The target was a DUF3347 domain-containing protein from Saprospirales.

Target sequence: MKLQIIVLFLALAFLQACNSGTKTDHATEMANHTDVELNTPEEVKAEKAATPDAFDASFADGITATVYQYYLKLQMALVNSDADDAKSAAGNLAEAIGDDKPALRDLAREVAEADDLEGVRARFAELTTGLEPLFTDGITDGVIYKQYCPMAFDGAGGNWFSDVSDIRNPYYGDKMLKCGKVVAEIK

Starting minibinder sequence: SEEKAAEMLAKILQLAVDLAQFIKDSDVSEEEKAKQYAFMFGFQQKRFAEFAEYVLEEMAKEALQ

A model of the two together, with the target as the first chain:
Amino acid sequence: MKLQIIVLFLALAFLQACNSGTKTDHATEMANHTDVELNTPEEVKAEKAATPDAFDASFADGITATVYQYYLKLQMALVNSDADDAKSAAGNLAEAIGDDKPALRDLAREVAEADDLEGVRARFAELTTGLEPLFTDGITDGVIYKQYCPMAFDGAGGNWFSDVSDIRNPYYGDKMLKCGKVVAEIK
Amino acid sequence: SEEKAAEMLAKILQLAVDLAQFIKDSDVSEEEKAKQYAFMFGFQQKRFAEFAEYVLEEMAKEALQ
């Protein structure tokens, strides 16, 4: 008996057991439709409207506070699957960073220059990783929530920062808005 | 090879365990967990299809000898 035979049997059994829905093709198509309101849940619209103008965290440096403000706008634009608003916020974030941190500024510019929503989300994940030391070293009061979804990027996982503990996933938007958990509090 | 096939399968199964545990431990409603399980199964079905294709291609290469 060969490993190949056992593997084929398990794969065929799994496909038969799990092949009950037609949802996967429609879910992919829905992710690419930005103007179809029937695919935008009311809860996503409510959370977009509830995004605060202010946040709890305070920073020693006013530039870091400005970067964080634009980061939150960028993050919420991705929650709403709005690539244009995300790229605009990323451009403003890059201008706020300045020449003292050119690697971070370049990461923000890569978000602003990405071709489509999927590219913006991928660059946003890299920017998020690059910004963590800035926020960790800069915060003086309040809290930033580091959040995580293990399903992002085909199971590689993705992190983001939020001003609230509630989960609003920027990698999936309304497809899986509540996929995530708080993995750290930056204080 | 058999080693690559075993490695692919092991990664698929480990990811399934990790994702199922993440959903189980999530502080969301049972309805929300059901939605996430459904997405996870569709996600894993894609990975199993890729694995099956690899195995069938390896078997076809052996048959051409």
């Amino acid at each position: 008996m060969k490993l190949q035979i056992i593997v084929l049997f398990l794969a065929l059994a799994f496909l038969q057991a799990c092949n009950s829905g037609t949802k996967t093709d429609h879910a992919t198509e829905m992710a690419n439709h930005t103007d179809v309101e029937l695919n935008t849940p009311e809860e996503v619209k409510a959370e977009k409207a509830a995004t605060p103008d202010a946040f709890d965290a305070s920073f020693a440096d006013g530039i870091t506070a400005t970067v964080y403000q634009y980061y939150l706008k960028l993050q919420m634009a991705l929650v709403n699957s709005d690539a244009d608003d995300a790229k605009s916020a990323a451009g403003n974030l890059a201008e706020a960073i300045g020449d003292d941190k050119p690697a971070l500024r370049d990461l923000a510019r890569e978000v602003a220059e990405a071709d489509d929503l999927e590219g913006v989300r991928a660059r946003f994940a890299e920017l998020t990783t690059g910004l963590e030391p800035l926020f960790t070293d800069g915060i003086t009061d309040g809290v930033i929530y580091k959040q995580y979804c293990p399903m992002a990027f085909d199971g590689a996982g993705g992190n983001w920062f939020s001003d609230v503990s509630d989960i609003r996933n920027p990698y999936y938007g309304d497809k899986m808005l509540k996929c995530g958990k708080v993995v750290a509090e930056i204080k | 090879s058999e080693e690559k096939a075993a490695e692919m399968l092991a990664k698929i199964l480990q990811l399934a365990v990790d994702l199922a545990q993440f959903i189980k431990d999530s502080d969301v409603s049972e309805e929300e967990k059901a939605k996430q399980y459904a997405f996870m199964f569709g996600f894993q079905q894609k990975r199993f299809a890729e694995f099956a294709e690899y195995v069938l291609e390896e078997m076809a290469k052996e048959a051409l000898q």

All structures and binding effects described here were predicted by computation, not measured.

## Variant 1: R47Q

In the binder's second helix, R47 lay against target D154 and hydrogen-bonded to its backbone. R47Q made for an essentially unchanged binder in the prediction and was not kept. Glutamine only grazed D154, suggesting that the hydrogen bond contributed little.

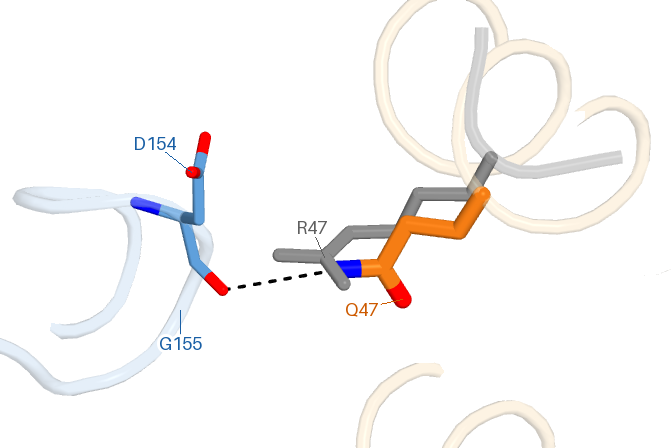
R47Q beside target D154 and G155, with the old side chain gray, the new one orange and target residues blue. The close-ups each come from a single predicted structure, whose polar contacts are dashed; some don't hold up in repeat predictions, and the text doesn't count them.

## Variant 2: Q44I

Binder Q44 had no consistent partner on the target. Compared with the starting design, Q44I was predicted to enhance affinity and was carried forward. Isoleucine found no steady partner in this model either, so local contacts did not explain the gain. Elsewhere, binder F22 gained contact with target M151 and C179, while binder F43 lost target G155.

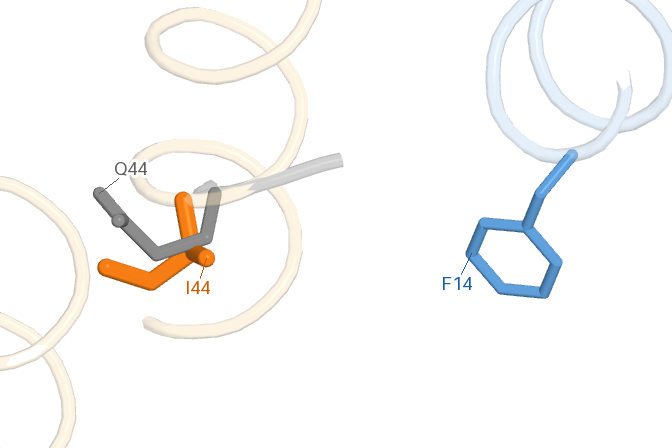
Q44I with target F14.

## Variant 3: A49M

Binder A49 just reached target L15. According to the model, A49M probably did not alter affinity, and it was set aside. Methionine rested against L15 while binder Q45 lost contact with it, perhaps an even exchange.

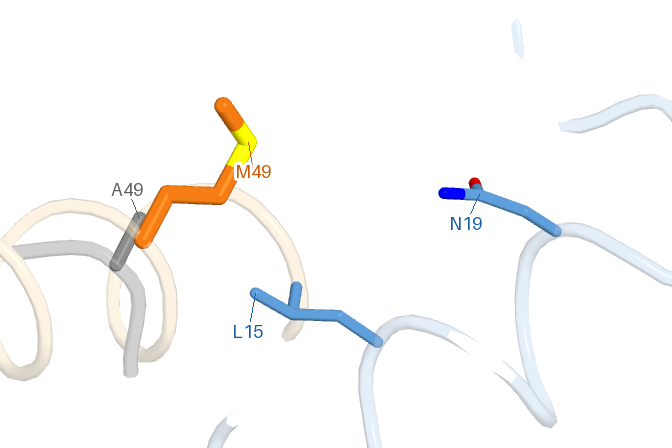
A49M with target L15 and N19.

## Variant 4: F43L and F51L

Binder F43 lay against target M151 and D154, whereas F51 had no lasting contact. Together, F43L and F51L seemed to help predicted binding, and both joined Q44I in the best design so far. L43 kept the same partners, L51 met target V7, and binder V55 reached target Q4, although binder F22 lost target M151. The smaller leucines may have fitted better, but neither was tested alone.

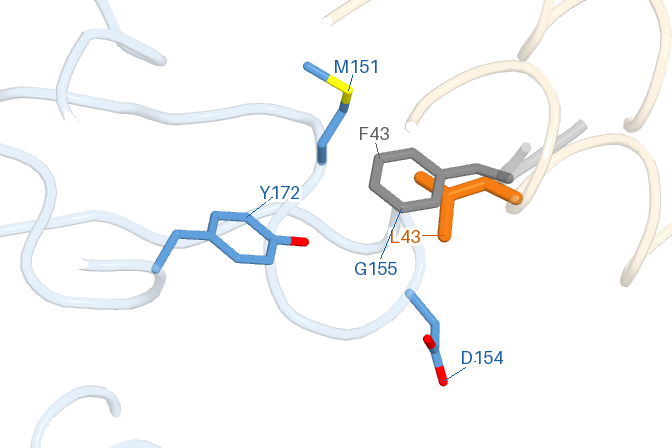
F43L with target M151, D154, G155 and Y172.

## Variant 5: L19F

In the binder's first helix, L19 sat against target P150 and M151. L19F made for a worse predicted binder and was dropped. Phenylalanine kept both partners and added target G155, while binder Q36 traded contact with target M151 for a hydrogen bond to the target backbone at K178. The bulkier ring may have disturbed the fit around M151.

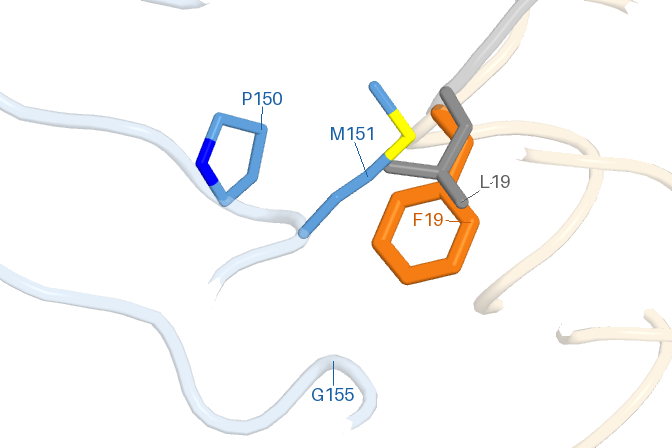
L19F with target P150, M151 and G155.

## Variant 6: F39L and M40H

Binder F39 rested on target Y172 and M176, and its neighbour M40 brushed target M151. Compared with the best design so far, F39L with M40H was predicted to reduce affinity sharply, and neither was kept. L39 retained its partners and added M151, which H40 still only brushed. Binder F41 gained target F14 and C18, while binder K35 lost a hydrogen bond to the backbone of target K175. A polar ring at position 40 may have suited the nonpolar M151 poorly, but the pairing left the cause uncertain.

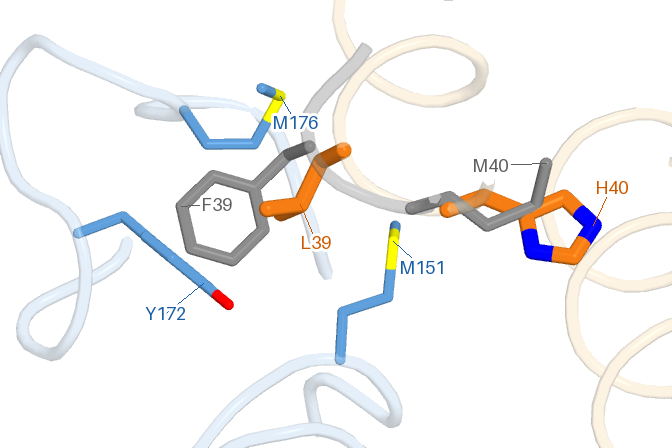
F39L and M40H with target M151, Y172 and M176.

## Variant 7: F39N

F39N replaced the binder's ring against target Y172 and M176 with a small amide. By the model's estimate, it probably boosted affinity, and it was carried forward. Asparagine kept both contacts, added target M151 and hydrogen-bonded to Y172, although binder K35 again lost its bond to target K175. Tyrosine offers a polar hydroxyl as well as a ring, and the new hydrogen bond plausibly accounted for the gain.

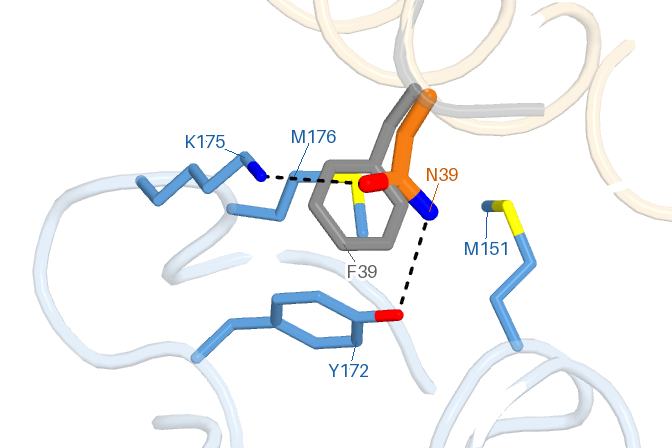
F39N with target M151, Y172, K175 and M176.

## Variant 8: L19I

Binder L19 still contacted target P150 and M151. L19I seemed not to matter for predicted binding, so leucine stayed. Isoleucine held both contacts, and binder L15 reached target G155. The site apparently accepted a leucine-sized side chain more readily than phenylalanine.

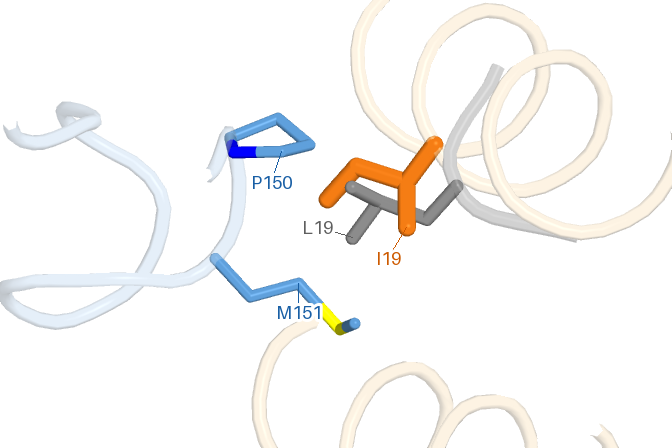
L19I with target P150 and M151.

## Variant 9: M59Y

Late in the second helix, binder M59 skimmed target Q4, I5 and L8. M59Y gave a comparable binder in the prediction and was not adopted. Tyrosine leaned on target M1 while binder V55 lost target V7, changes that may have cancelled out.

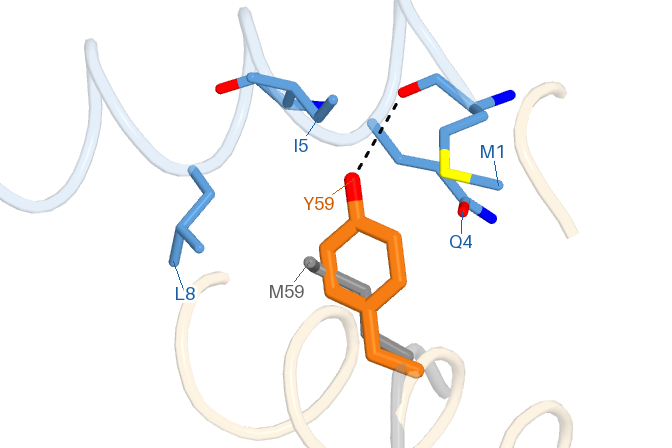
M59Y with target M1, Q4, I5 and L8.

## Variant 10: E32M and E62L

Binder E32 lay along target K178 and hydrogen-bonded to its backbone, while binder E62 grazed target M1 and Q4. Relative to the best design so far, E32M with E62L was predicted to reduce affinity, and the pair was discarded. M32 still touched K178 but without the hydrogen bond, and L62 grazed only Q4. Binder Q36 and V55 lost target C179 and V7, respectively, while binder E31 gained target L38. Losing a hydrogen-bonding acid beside a lysine was a plausible cause.

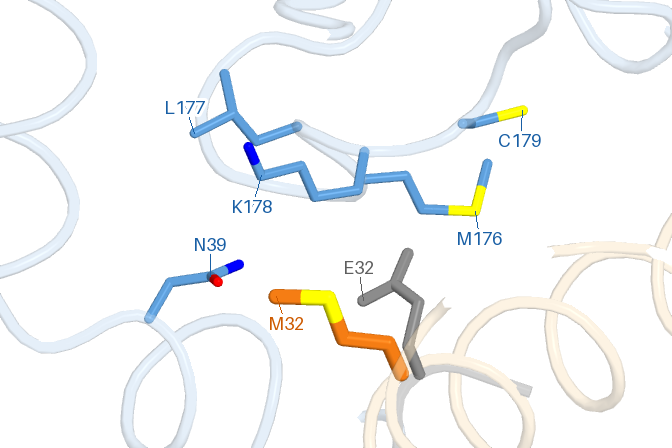
E32M with target M176, L177, K178 and C179.

## Variant 11: K35Q and E62L

Binder K35 lightly touched target D174, K175 and M176, as E62 did target M1 and Q4. In the model, K35Q with E62L probably left affinity unaltered, and neither was retained. Q35 hydrogen-bonded to the K175 backbone, and L62 stayed at the fringe of Q4. This pointed to E32M as the previous variant's liability, unless K35Q had masked a cost of E62L.

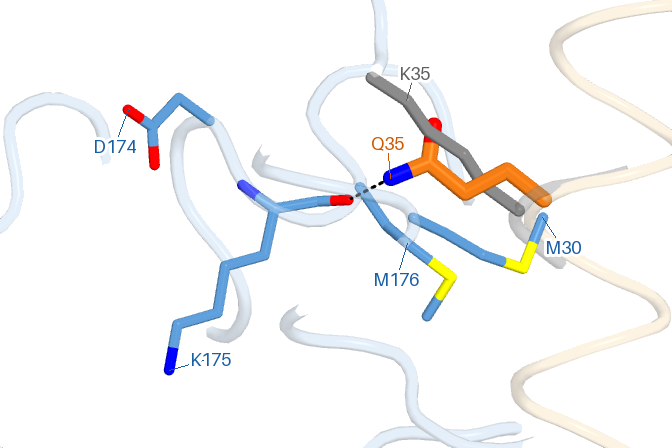
K35Q with target D174, K175 and M176.

## Variant 12: M40R

Binder M40 made only glancing contact with target M151. M40R seemed to hurt predicted binding severely and was rejected. The binder could not be placed reliably on the target, so no new contacts could be read. Together with the variant containing M40H, this suggested that position 40 tolerated polar or charged groups poorly, despite its slight contact.

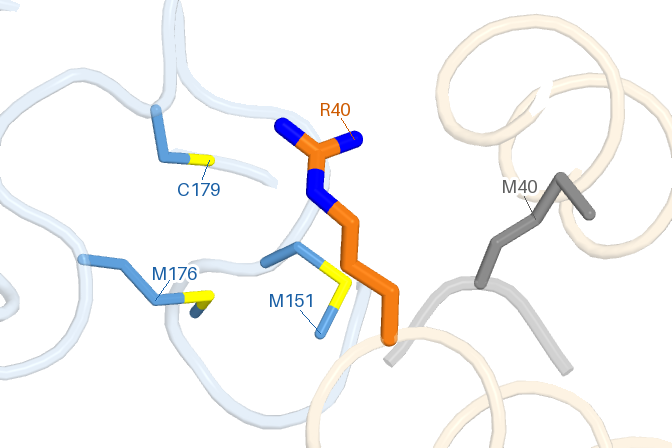
M40R with target M151, M176 and C179.

## Variant 13: E31S

Binder E31 had no stable hold on the target. E31S made for a similar predicted binder and was not kept. Serine merely brushed target L38, consistent with a peripheral position.

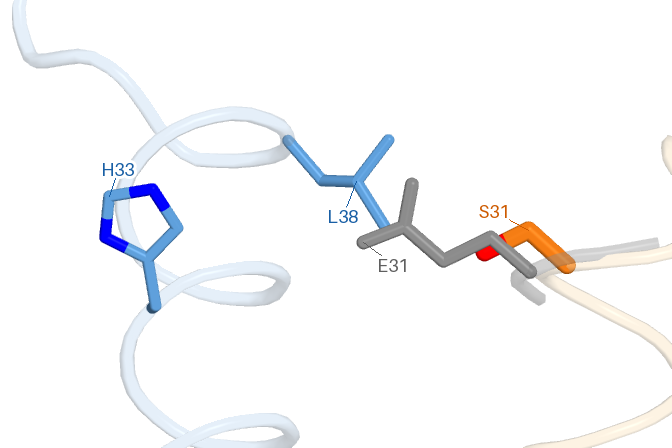
E31S with target H33 and L38.

## Variant 14: E2D

Binder E2 hydrogen-bonded to the backbone of target M1 and touched target L3 and Q4. Against the best design so far, E2D was predicted to preserve affinity, and glutamate stayed. The shorter acid lost Q4 but kept L3 and the hydrogen bond, which apparently sufficed.

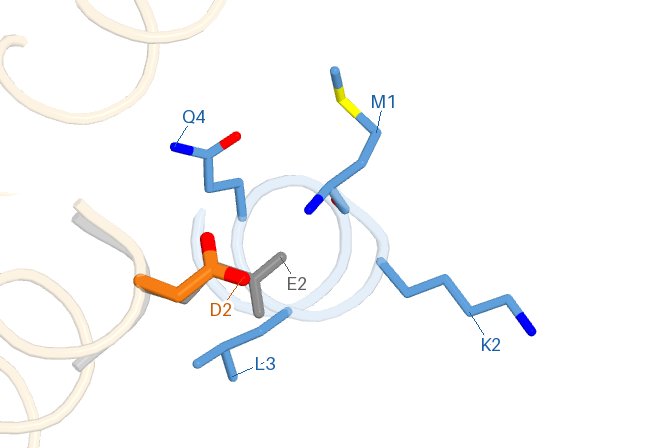
E2D with target M1, K2, L3 and Q4.

## Variant 15: A49M

A49M recurred in a binder whose A49 now sat against target L15. The model indicated that affinity was probably unchanged, and alanine remained. Methionine contacted the same leucine, while binder V55 lost target V7. The extra length seemingly offered no net advantage.

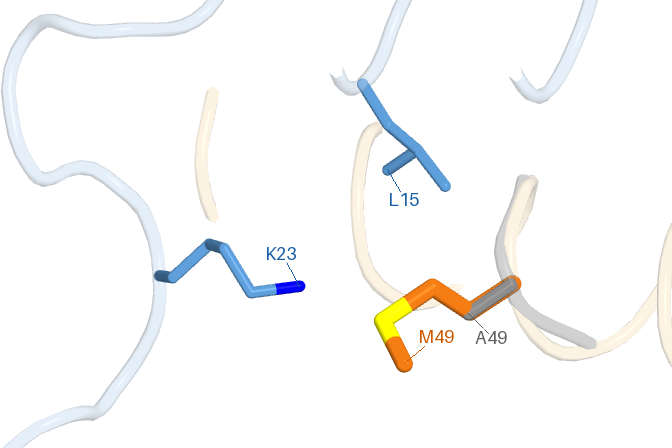
A49M with target L15 and K23.

## Variant 16: S1G and A52F

Binder S1 grazed target Q4, and binder A52 just reached target L8, A11 and L12. S1G with A52F seemed to make little difference to predicted binding, and neither was adopted. Glycine had no steady partner, F52 settled against L8, A11 and L12, and binder M59 also engaged L8. The contacts did not explain why this fuller nonpolar fit brought no gain.

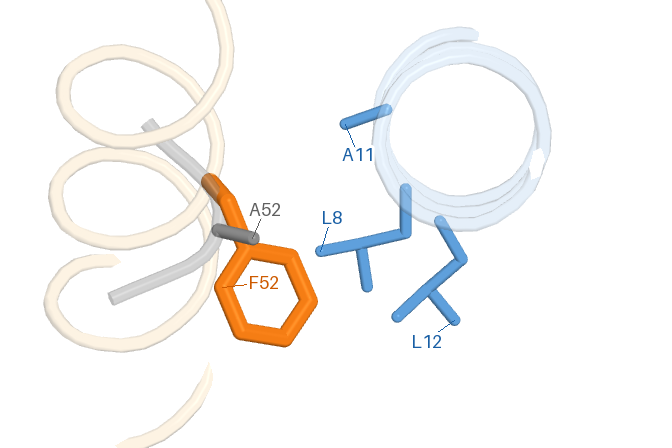
A52F with target L8, A11 and L12.

## Variant 17: A6W

In the first helix, binder A6 scarcely reached target L3. A6W yielded an equivalent binder in the prediction and was not kept. Tryptophan lay against L3, perhaps too near the edge of the interface to matter.

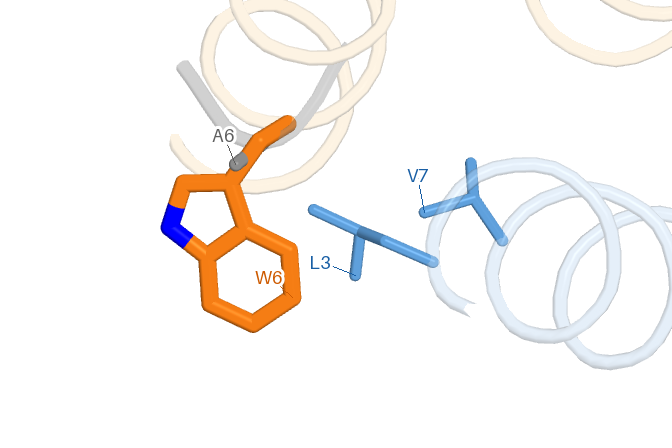
A6W with target L3 and V7.

## The best design and the target's preferences

Variant 7 was the best design overall. It carried F39N, F43L, Q44I and F51L, had a confidently modelled interface, and was predicted to bind far better than the start.

Final sequence: SEEKAAEMLAKILQLAVDLAQFIKDSDVSEEEKAKQYANMFGLIQKRFAELAEYVLEEMAKEALQ

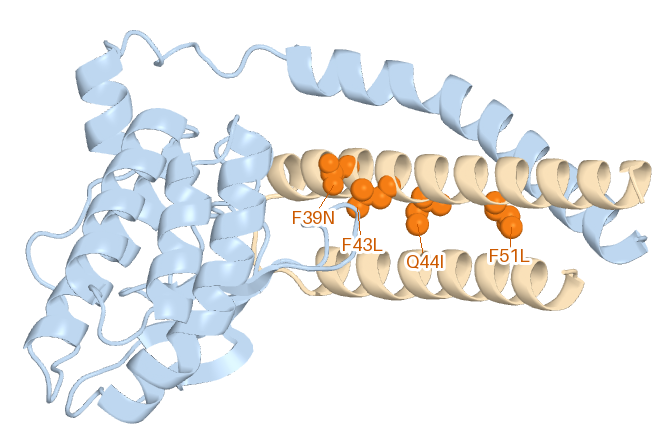
The final complex, with the target pale blue, the binder pale orange and the side chains that differ from the start as orange spheres.

The predictions favored a binder that engaged two regions of the target. At the loops around target M151 and Y172, binder L19, F22, I23 and L43 supplied nonpolar contact, with leucine or isoleucine suiting position 19. Polar side chains completed this patch: binder N39 hydrogen-bonded to target Y172, binder E32 bonded to the backbone of target K178, and binder Q36 lay against target M151, M176 and C179. Binder K46 formed a salt bridge with target D154, while the hydrogen bond from neighbouring R47 appeared dispensable.

Along the target's largely hydrophobic N-terminal helix, the predictions favored mostly nonpolar partners. Binder I44 and F48 covered target F14 in the final model, binder Q45 and A49 met target L15, and binder L51, V55 and L56 lined the stretch at target V7 and L8. Isoleucine was preferred to glutamine at 44, and leucines at 43 and 51 were jointly preferred to phenylalanines.

Larger side chains at binder positions 6, 49, 52 and 59 brought no predicted benefit in the variants tried. The predictions argued for keeping methionine at 40 and glutamate at 32, and for avoiding L19F, E32M paired with E62L, and above all M40R or M40H paired with F39L.